Mutations in a minibinder against a Thermoproteus reductase assembly protein

The site on this Thermoproteus reductase assembly protein posed a mixed chemical problem: a binder had to cover aliphatic and aromatic patches spread over several helices while accommodating the charged side chains around them. The starting design, a 71-residue minibinder, met this surface with two helices and the loop between them. All structures and binding outcomes described here are in silico predictions rather than measurements.

Target sequence: MLLQLSKQISFFRAVLYDFLSSVFIYPYRLSDFQELVASKLEAVEAARKALARIYDFKHLDALVDLAKKVDDYDDLTPIEVDLTRIDYAVPPFEGYLHTGYLDLSVEEAVKKFYAEYGAGFEKGFRDLRADHIAVELAFMSYLAFKEQEADDPFKYLEGESRFLTNHLLTWVPVFVRRALKQASTEYVRKALLFTREFLNQDRDIIEIIMSEDEDSQ

Starting binder: MKKKSFIKKIAKIIKEVVKSEVKEELKKFYELIENGKYVFKPGGVFYFPDDTNSKKTKKIYKKFLKKLKKR

Predicted complex (target, then binder):
Amino acid sequence: MLLQLSKQISFFRAVLYDFLSSVFIYPYRLSDFQELVASKLEAVEAARKALARIYDFKHLDALVDLAKKVDDYDDLTPIEVDLTRIDYAVPPFEGYLHTGYLDLSVEEAVKKFYAEYGAGFEKGFRDLRADHIAVELAFMSYLAFKEQEADDPFKYLEGESRFLTNHLLTWVPVFVRRALKQASTEYVRKALLFTREFLNQDRDIIEIIMSEDEDSQ
Amino acid sequence: MKKKSFIKKIAKIIKEVVKSEVKEELKKFYELIENGKYVFKPGGVFYFPDDTNSKKTKKIYKKFLKKLKKR
């Protein structure tokens, strides 16, 4: 049954969403980049290899290669400056992309979605609004991880589909388009391109999994 | 019509990938977890109880590791 096979894929999908979330959690010290990004590359390589026939990973491949080259502050500083500039020019929040300001009602809507699936913020997590791109990507990672361990994985797969369709994909493609006009490093360009492409492909793959399970009776 | 045929083609590829590609990479991935080289904690954002990463998760991974063994 394709739904049970999707649980095995969901391990790797959770890894990729975790990685993307970490890419967008800044500002960085060098040790933060190492802990949040560099330390995850081995797991990302496994996910890339496992899913390469299902997803197009050319931008992920480039992003991984660029992340491996970050050895010191001279390598990191241009990336950090780039992310900071983008943050001011195109604040990476669902509410902002919808309304032009940090919209409390959008933030409350995503918090309600998180609570529906039992997701609570980690103790010590601070200072990103619930509708920040990194938080929304981390929620997809949470859902995919819960899918792989769940007795009823369809609940989480449906949640992933709903969150992609009703939240992430309503604003992230526009965010990526605008942020690409500002981006000045290949690292950030590849992160933006991979984010957009992965979200679109993952929505399509989830829909295929759900459609095939319905047809199987 | 064409959409349903495309969906069936992609579903077939997913089944093939799980059969041949995912099993090998799952083994490598579980080894990373067993060795402590990867701890699943998405960006440090959402709460995951310690027992999620240890007791229940190890049990699930051990079952998958056994199923990945040939024979």
């Amino acid at each position: 049954m394709l739904l049970q096979l999707s649980k095995q894929i969901s391990f790797f999908r959770a890894v990729l969403y975790d990685f993307l979330s970490s890419v967008f959690i800044y500002p960085y010290r060098l040790s933060d980049f190492q802990e949040l990004v560099a330390s995850k590359l081995e797991a990302v390589e496994a996910a890339r290899k496992a899913l390469a026939r299902i997803y197009d990973f050319k931008h992920l491949d480039a992003l991984v290669d660029l992340a491996k080259k970050v050895d010191d502050y001279d390598d990191l500083t241009p990336i950090e400056v780039d992310l900071t500039r983008i943050d001011y020019a195109v604040p990476p929040f669902e509410g902002y992309l919808h309304t032009g300001y940090l919209d409390l009602s959008v933030e409350e809507a995503v918090k309600k979605f998180y609570a529906e699936y039992g997701a609570g913020f980690e103790k010590g997590f601070r200072d990103l609004r619930a509708d920040h791109i990194a938080v929304e990507l981390a929620f997809m990672s949470y859902l995919a991880f819960k899918e792989q361990e769940a007795d009823d994985p369809f609940k989480y797969l449906e949640g992933e589909s709903r969150f992609l369709t009703n939240h992430l994909l309503t604003w992230v493609p526009v965010f990526v388009r605008r942020a690409l006009k500002q981006a000045s490093t290949e690292y950030v360009r590849k992160a933006l391109l991979f984010t957009r492409e992965f979200l679109n492909q993952d929505r399509d793959i989830i829909e295929i999994i759900m459609s095939e399970d319905e047809d199987s009776q | 019509m064409k959409k349903k045929s495309f969906i069936k083609k992609i579903a077939k590829i997913i089944k093939e990938v799980v059969k041949s590609e995912v099993k090998e990479e799952l083994k490598k991935f579980y080894e990373l977890i067993e060795n402590g080289k990867y701890v699943f904690k998405p960006g440090g954002v959402f709460y995951f109880p310690d027992d999620t990463n240890s007791k229940k998760t190890k049990k699930i991974y051990k079952k998958f590791l056994k199923k990945l063994k040939k024979r």

Each step mutated the parent, meaning the best binder so far, and was compared with it.

Step 1. Val45→Ile was predicted to be neutral. This loop valine sat against target Phe121, Phe125, Val135 and Ala138, with a backbone hydrogen bond to target Glu122. Isoleucine preserved all of this and also reached target Ala134, while binder Tyr30 lost target Phe11. The extra methyl group apparently fitted without adding much.

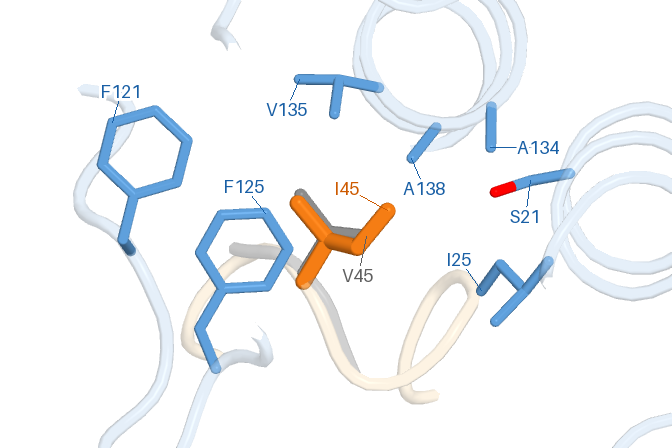
Val45→Ile, with the old side chain gray, the new one orange and target residues, including Phe121, Phe125 and Ala134, blue. Only one of the repeated predictions is pictured each time, with dashes for its possible hydrogen bonds; the description keeps to bonds found in a majority of the models.

Step 2. Ile13→Lys + Tyr61→Phe left computed binding about level. In the parent, Ile13 on the first helix leaned on target Arg53, and Tyr61 on the second helix met target Phe11. The variant could not be placed reliably, so its contacts offered no explanation.

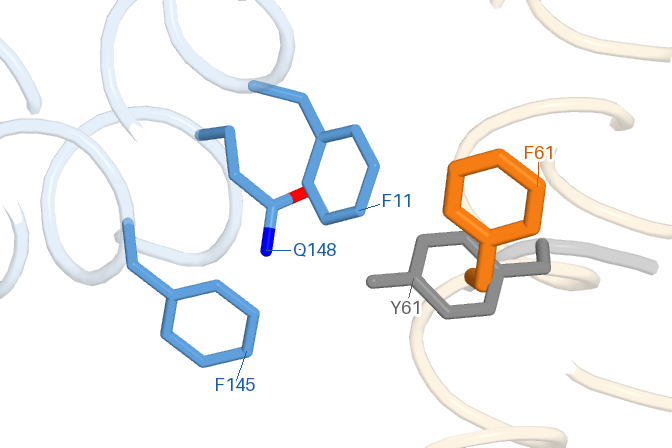
Tyr61→Phe beside target Phe11, Phe145 and Gln148.

Step 3. Ala11→Trp + Phe48→His ranked alongside the parent. Ala11 had only grazed target Leu2, Ile208 and Glu212, whereas the loop's Phe48 had rested on target Tyr142 and Phe145. Without a dependable model of the variant, how the bulkier tryptophan and more polar histidine were accommodated remained unknown.

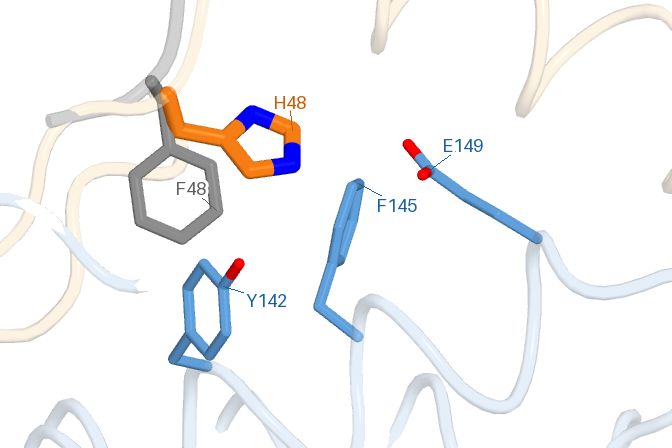
Phe48→His near target Tyr142, Phe145 and Glu149.

Step 4. Phe46→Gly made little difference to computed binding. The ring had occupied a hydrophobic pocket including target Tyr114, Phe121, Val135 and Phe139, while glycine merely skimmed a target loop. Binder Lys41 also lost its salt bridge to target Glu122. However, binder Tyr47 and Phe48 gained target Val135 and Tyr114 respectively, suggesting that neighbouring rings compensated.

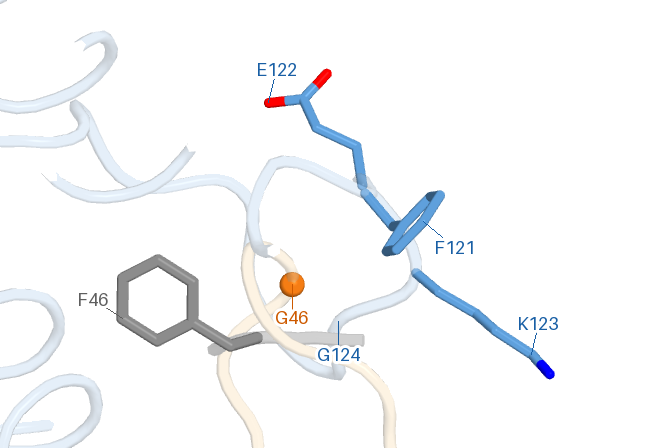
Phe46→Gly by target Phe121 through Gly124, with the old binder overlaid on the new pose.

Step 5. Lys4→Arg + Phe40→Met matched the parent in silico. Either basic residue at position 4 made only glancing contact with target Asp215. In the loop, methionine retained the ring's contacts with target Ala14 and Phe145 and added target Val15, so a flexible hydrophobic chain seemed an adequate substitute.

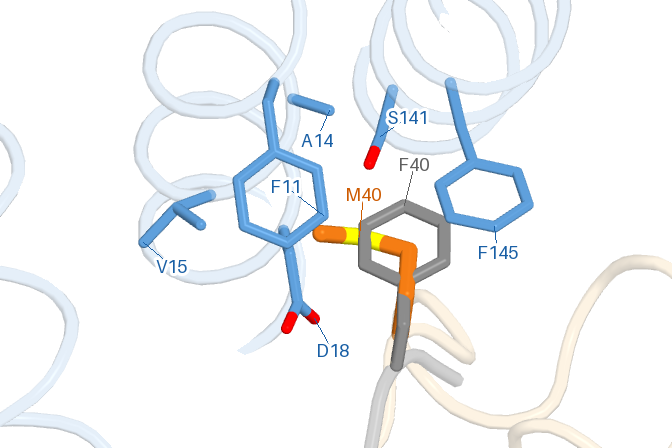
Phe40→Met among target Ala14, Val15 and Phe145.

Step 6. Lys37→Ala + Pro42→Glu was predicted to be deleterious. Lys37 had scarcely engaged the target, but Pro42 had nestled against target Asp18, Ala138 and Ser141. No reliable pose emerged. Glutamate may have loosened the loop or repelled that aspartate, although its effect was not isolated.

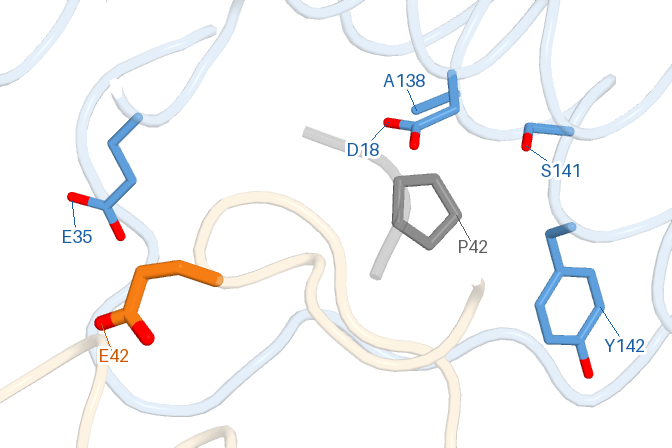
Pro42→Glu overlaid on the parent's pose, near target Asp18, Ala138 and Ser141.

Step 7. With Lys15→Leu + Pro42→Asn, computed binding went down. Lys15 had lain along target Leu2 and Leu5 and formed a salt bridge with target Glu212, which leucine could not supply. The variant's placement was uncertain. Loss of the proline was again a plausible cause, but so was loss of the charge pair.

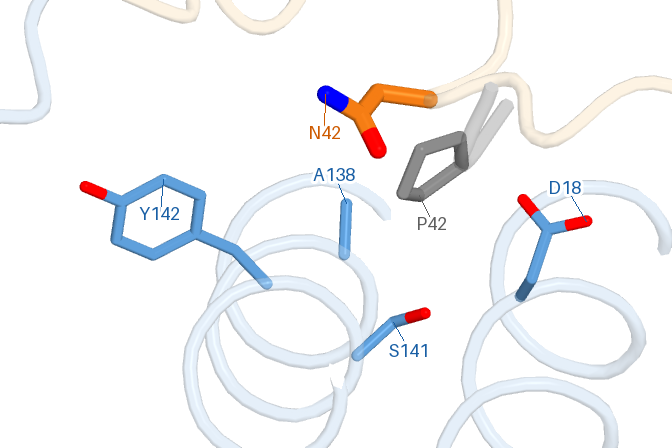
Pro42→Asn with target Asp18, Ala138, Ser141 and Tyr142.

Step 8. Phe46→Asp + Tyr47→His was predicted to be neutral. Phe46 had filled the hydrophobic pocket, and Tyr47 had bonded to target Gly120 through its backbone, as histidine also could. Aspartate seemed ill suited to the pocket, and no trustworthy structure was available to explain the tolerance.

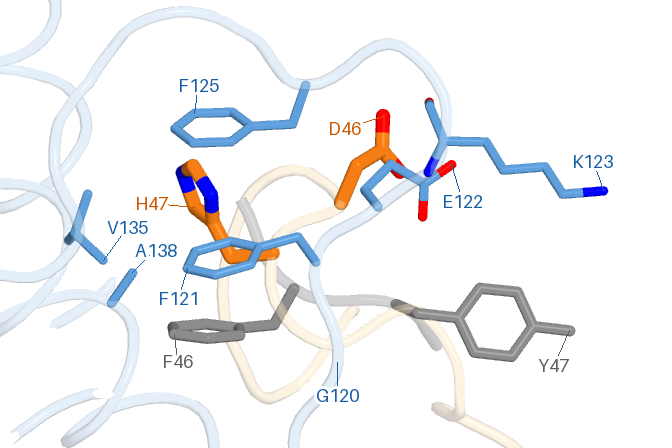
Phe46→Asp + Tyr47→His overlaid on the parent's pose, near target Gly120, Phe121 and Val135.

Step 9. Ile7→Ser + Phe64→Met outperformed the starting design in silico and became the parent. Serine kept the first helix's contact with target Ile208. On the second helix, Phe64 had touched target Phe11, whereas methionine only brushed target Gln148. These contacts did not account for the gain.

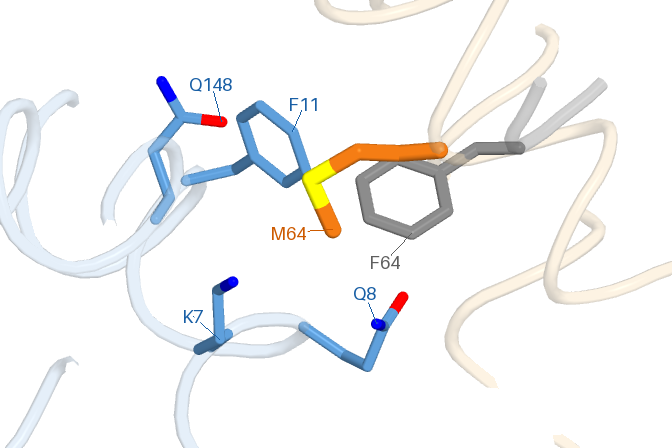
Phe64→Met near target Gln8, Phe11 and Gln148.

Step 10. Ile13→Leu + Glu21→Leu ranked lower than the new parent. Ile13 had pressed against target Arg53, with Glu21 just within its reach. The variant gave no clear pose, but removing a negative charge near that arginine may have cost some attraction, and leucine at position 13 may have fitted differently.

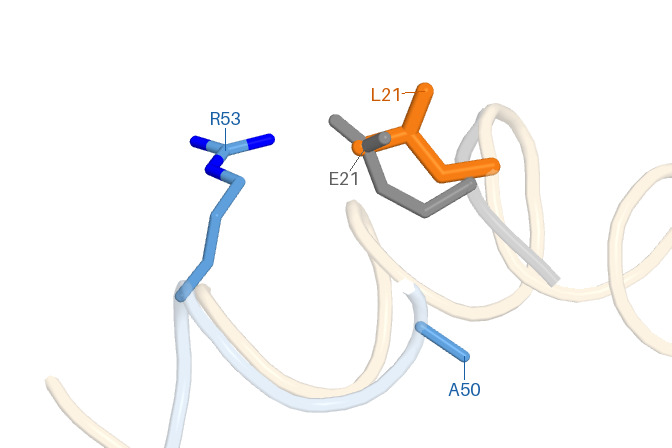
Glu21→Leu next to target Ala50 and Arg53.

Step 11. Leu32→Lys + Gly44→Glu was predicted to boost binding, and both mutations were kept. Leu32 had lain against target Glu42 and Ala43; lysine instead formed a salt bridge with that glutamate. Binder Glu44 found no stable partner, and the first helix gained contacts with target Ala46 and Ala50. Charge pairing was a likely contributor, though neither mutation was tested alone.

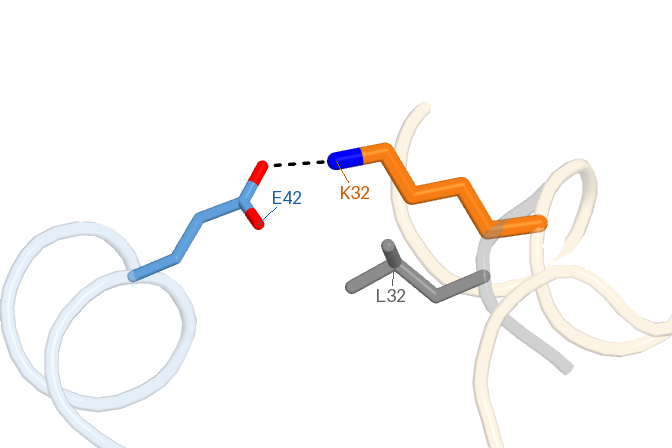
Leu32→Lys and target Glu42, with the old binder overlaid on the new pose.

Step 12. After Ile10→Val + Ala11→Glu, computed binding went up, and the pair was carried forward. Valine still touched target Ile208. Glutamate extended to target Leu2, although it lay near the like charge of target Glu212. Elsewhere, binder Glu25 gained a salt bridge to target Lys49 and binder Tyr61 a hydrogen bond to target Gln148, so the benefit may have been partly indirect.

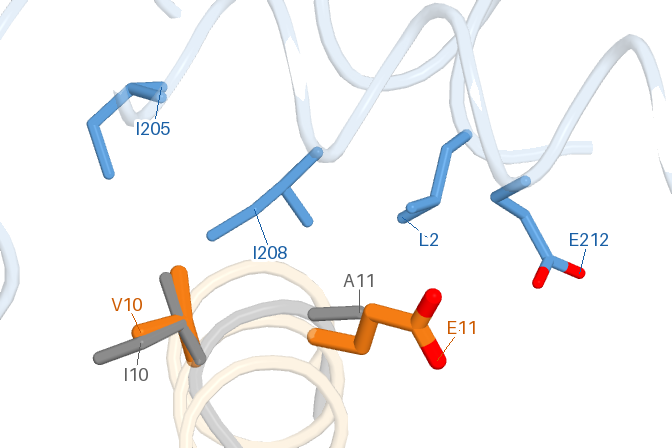
Ile10→Val + Ala11→Glu facing target Leu2, Ile208 and Glu212.

Step 13. Glu21→Tyr + Gly43→Trp was predicted to diminish binding sharply. Tyrosine contacted target Lys49 and Ala50 but forfeited Glu21's salt bridge to target Arg53, and binder Glu25 lost its own to target Lys49. Tryptophan, replacing a barely engaged glycine, hydrogen-bonded to target Ser141 and met target Tyr142 and Phe145. The added packing apparently could not offset the lost charge pairs or possible loop strain.

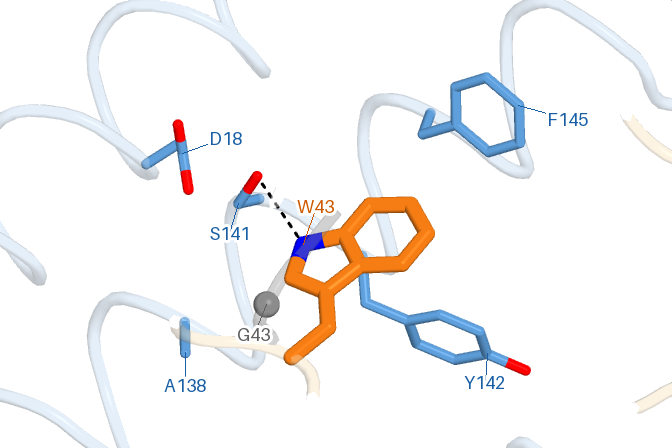
Gly43→Trp among target Ser141, Tyr142 and Phe145.

Step 14. Glu25→Phe underperformed in silico by a wide margin. The glutamate had stretched across target Phe12, Ala46 and Ala50 while pairing with target Lys49. The variant's pose was unresolved, but a rigid, uncharged ring could not have kept that salt bridge and may have crowded the helices.

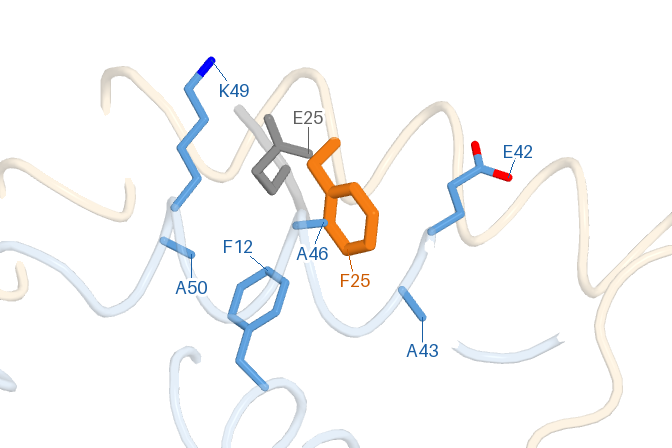
Glu25→Phe with target Phe12, Ala46, Lys49 and Ala50.

Step 15. Arg71→Leu was predicted to be beneficial and was retained. The binder's C-terminal arginine had hydrogen-bonded to target Gln8, and leucine packed against the same residue instead. A close approach between binder Lys28 and target Lys49 also disappeared. Better packing or reduced repulsion could have explained the gain.

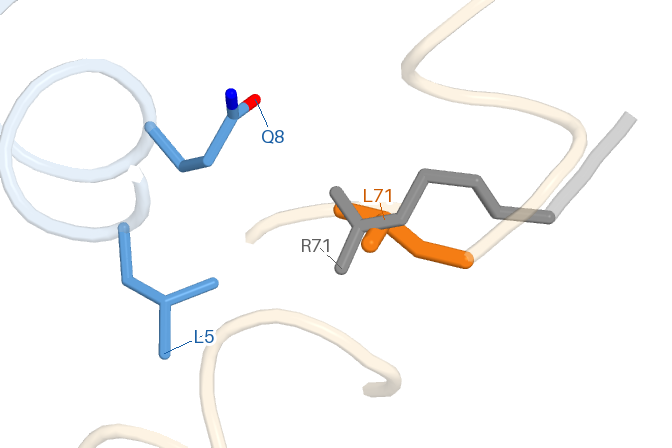
Arg71→Leu beside target Leu5 and Gln8.

Step 16. Ile14→Leu + Lys67→Phe ranked far lower than the parent. Leucine kept Ile14's contact with target Ile54 and added target Leu5 and Ile9. Phenylalanine reached target Gln4 and Gln8, where lysine had lacked a steady partner. Meanwhile, binder Ile13, Val22 and Tyr30 lost target Arg53, Ala50 and Gln148 respectively, suggesting that the new packing displaced the first helix.

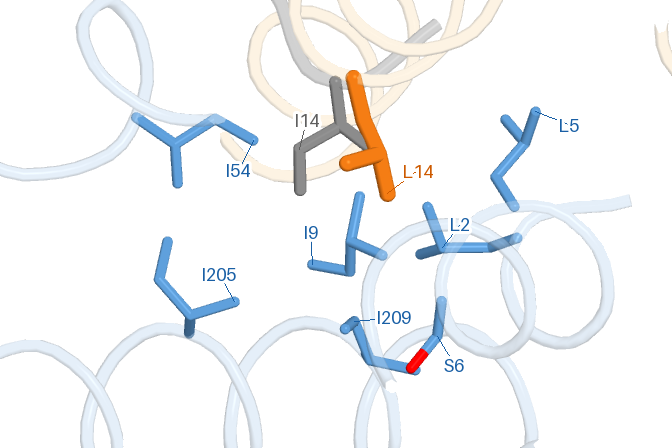
Ile14→Leu among target Leu5, Ile9 and Ile54.

The best design came from step 15 and ranked far higher than the start in silico. It carried Ile7→Ser + Ile10→Val + Ala11→Glu + Leu32→Lys + Gly44→Glu + Phe64→Met + Arg71→Leu, and its interface was modelled with confidence.

Final binder: MKKKSFSKKVEKIIKEVVKSEVKEELKKFYEKIENGKYVFKPGEVFYFPDDTNSKKTKKIYKKMLKKLKKL

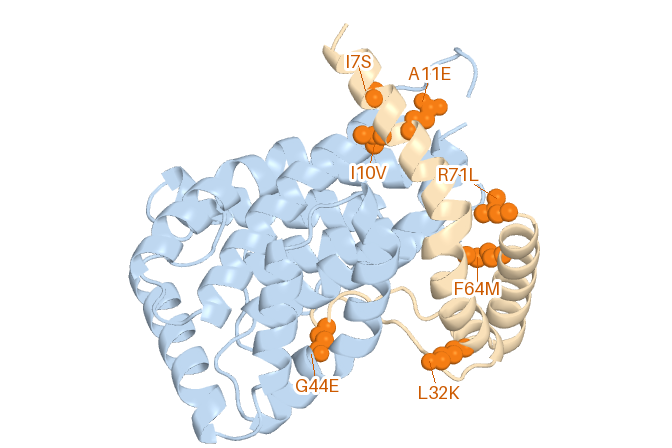
The final complex, with the target pale blue, the binder pale orange and side chains that differ from the start as orange spheres.

Overall, the predictions favored a hydrophobic first helix edged with complementary charges. Binder Ile14, Val17, Val18, Leu26 and Phe29 together covered target Leu5, Phe11, Phe12 and Ile54. Beside them, acidic residues at binder positions 16, 21 and 25 paired with target Arg53 and Lys49, and lysine at 32 paired with target Glu42. Single mutations supported glutamate over phenylalanine at 25 and leucine over arginine at 71. The other retained mutations were supported only as pairs.

In the binder's loop, the predictions accepted either hydrophobic side chain tried at 40 and 45, and tolerated losing Phe46 despite its extensive contacts. They favored keeping Pro42 and Gly43, although that evidence also came from paired mutations. The main changes to avoid were replacing the acidic side chains at 21 and 25 with hydrophobic or aromatic ones, and adding packing at the expense of the first helix's existing contacts.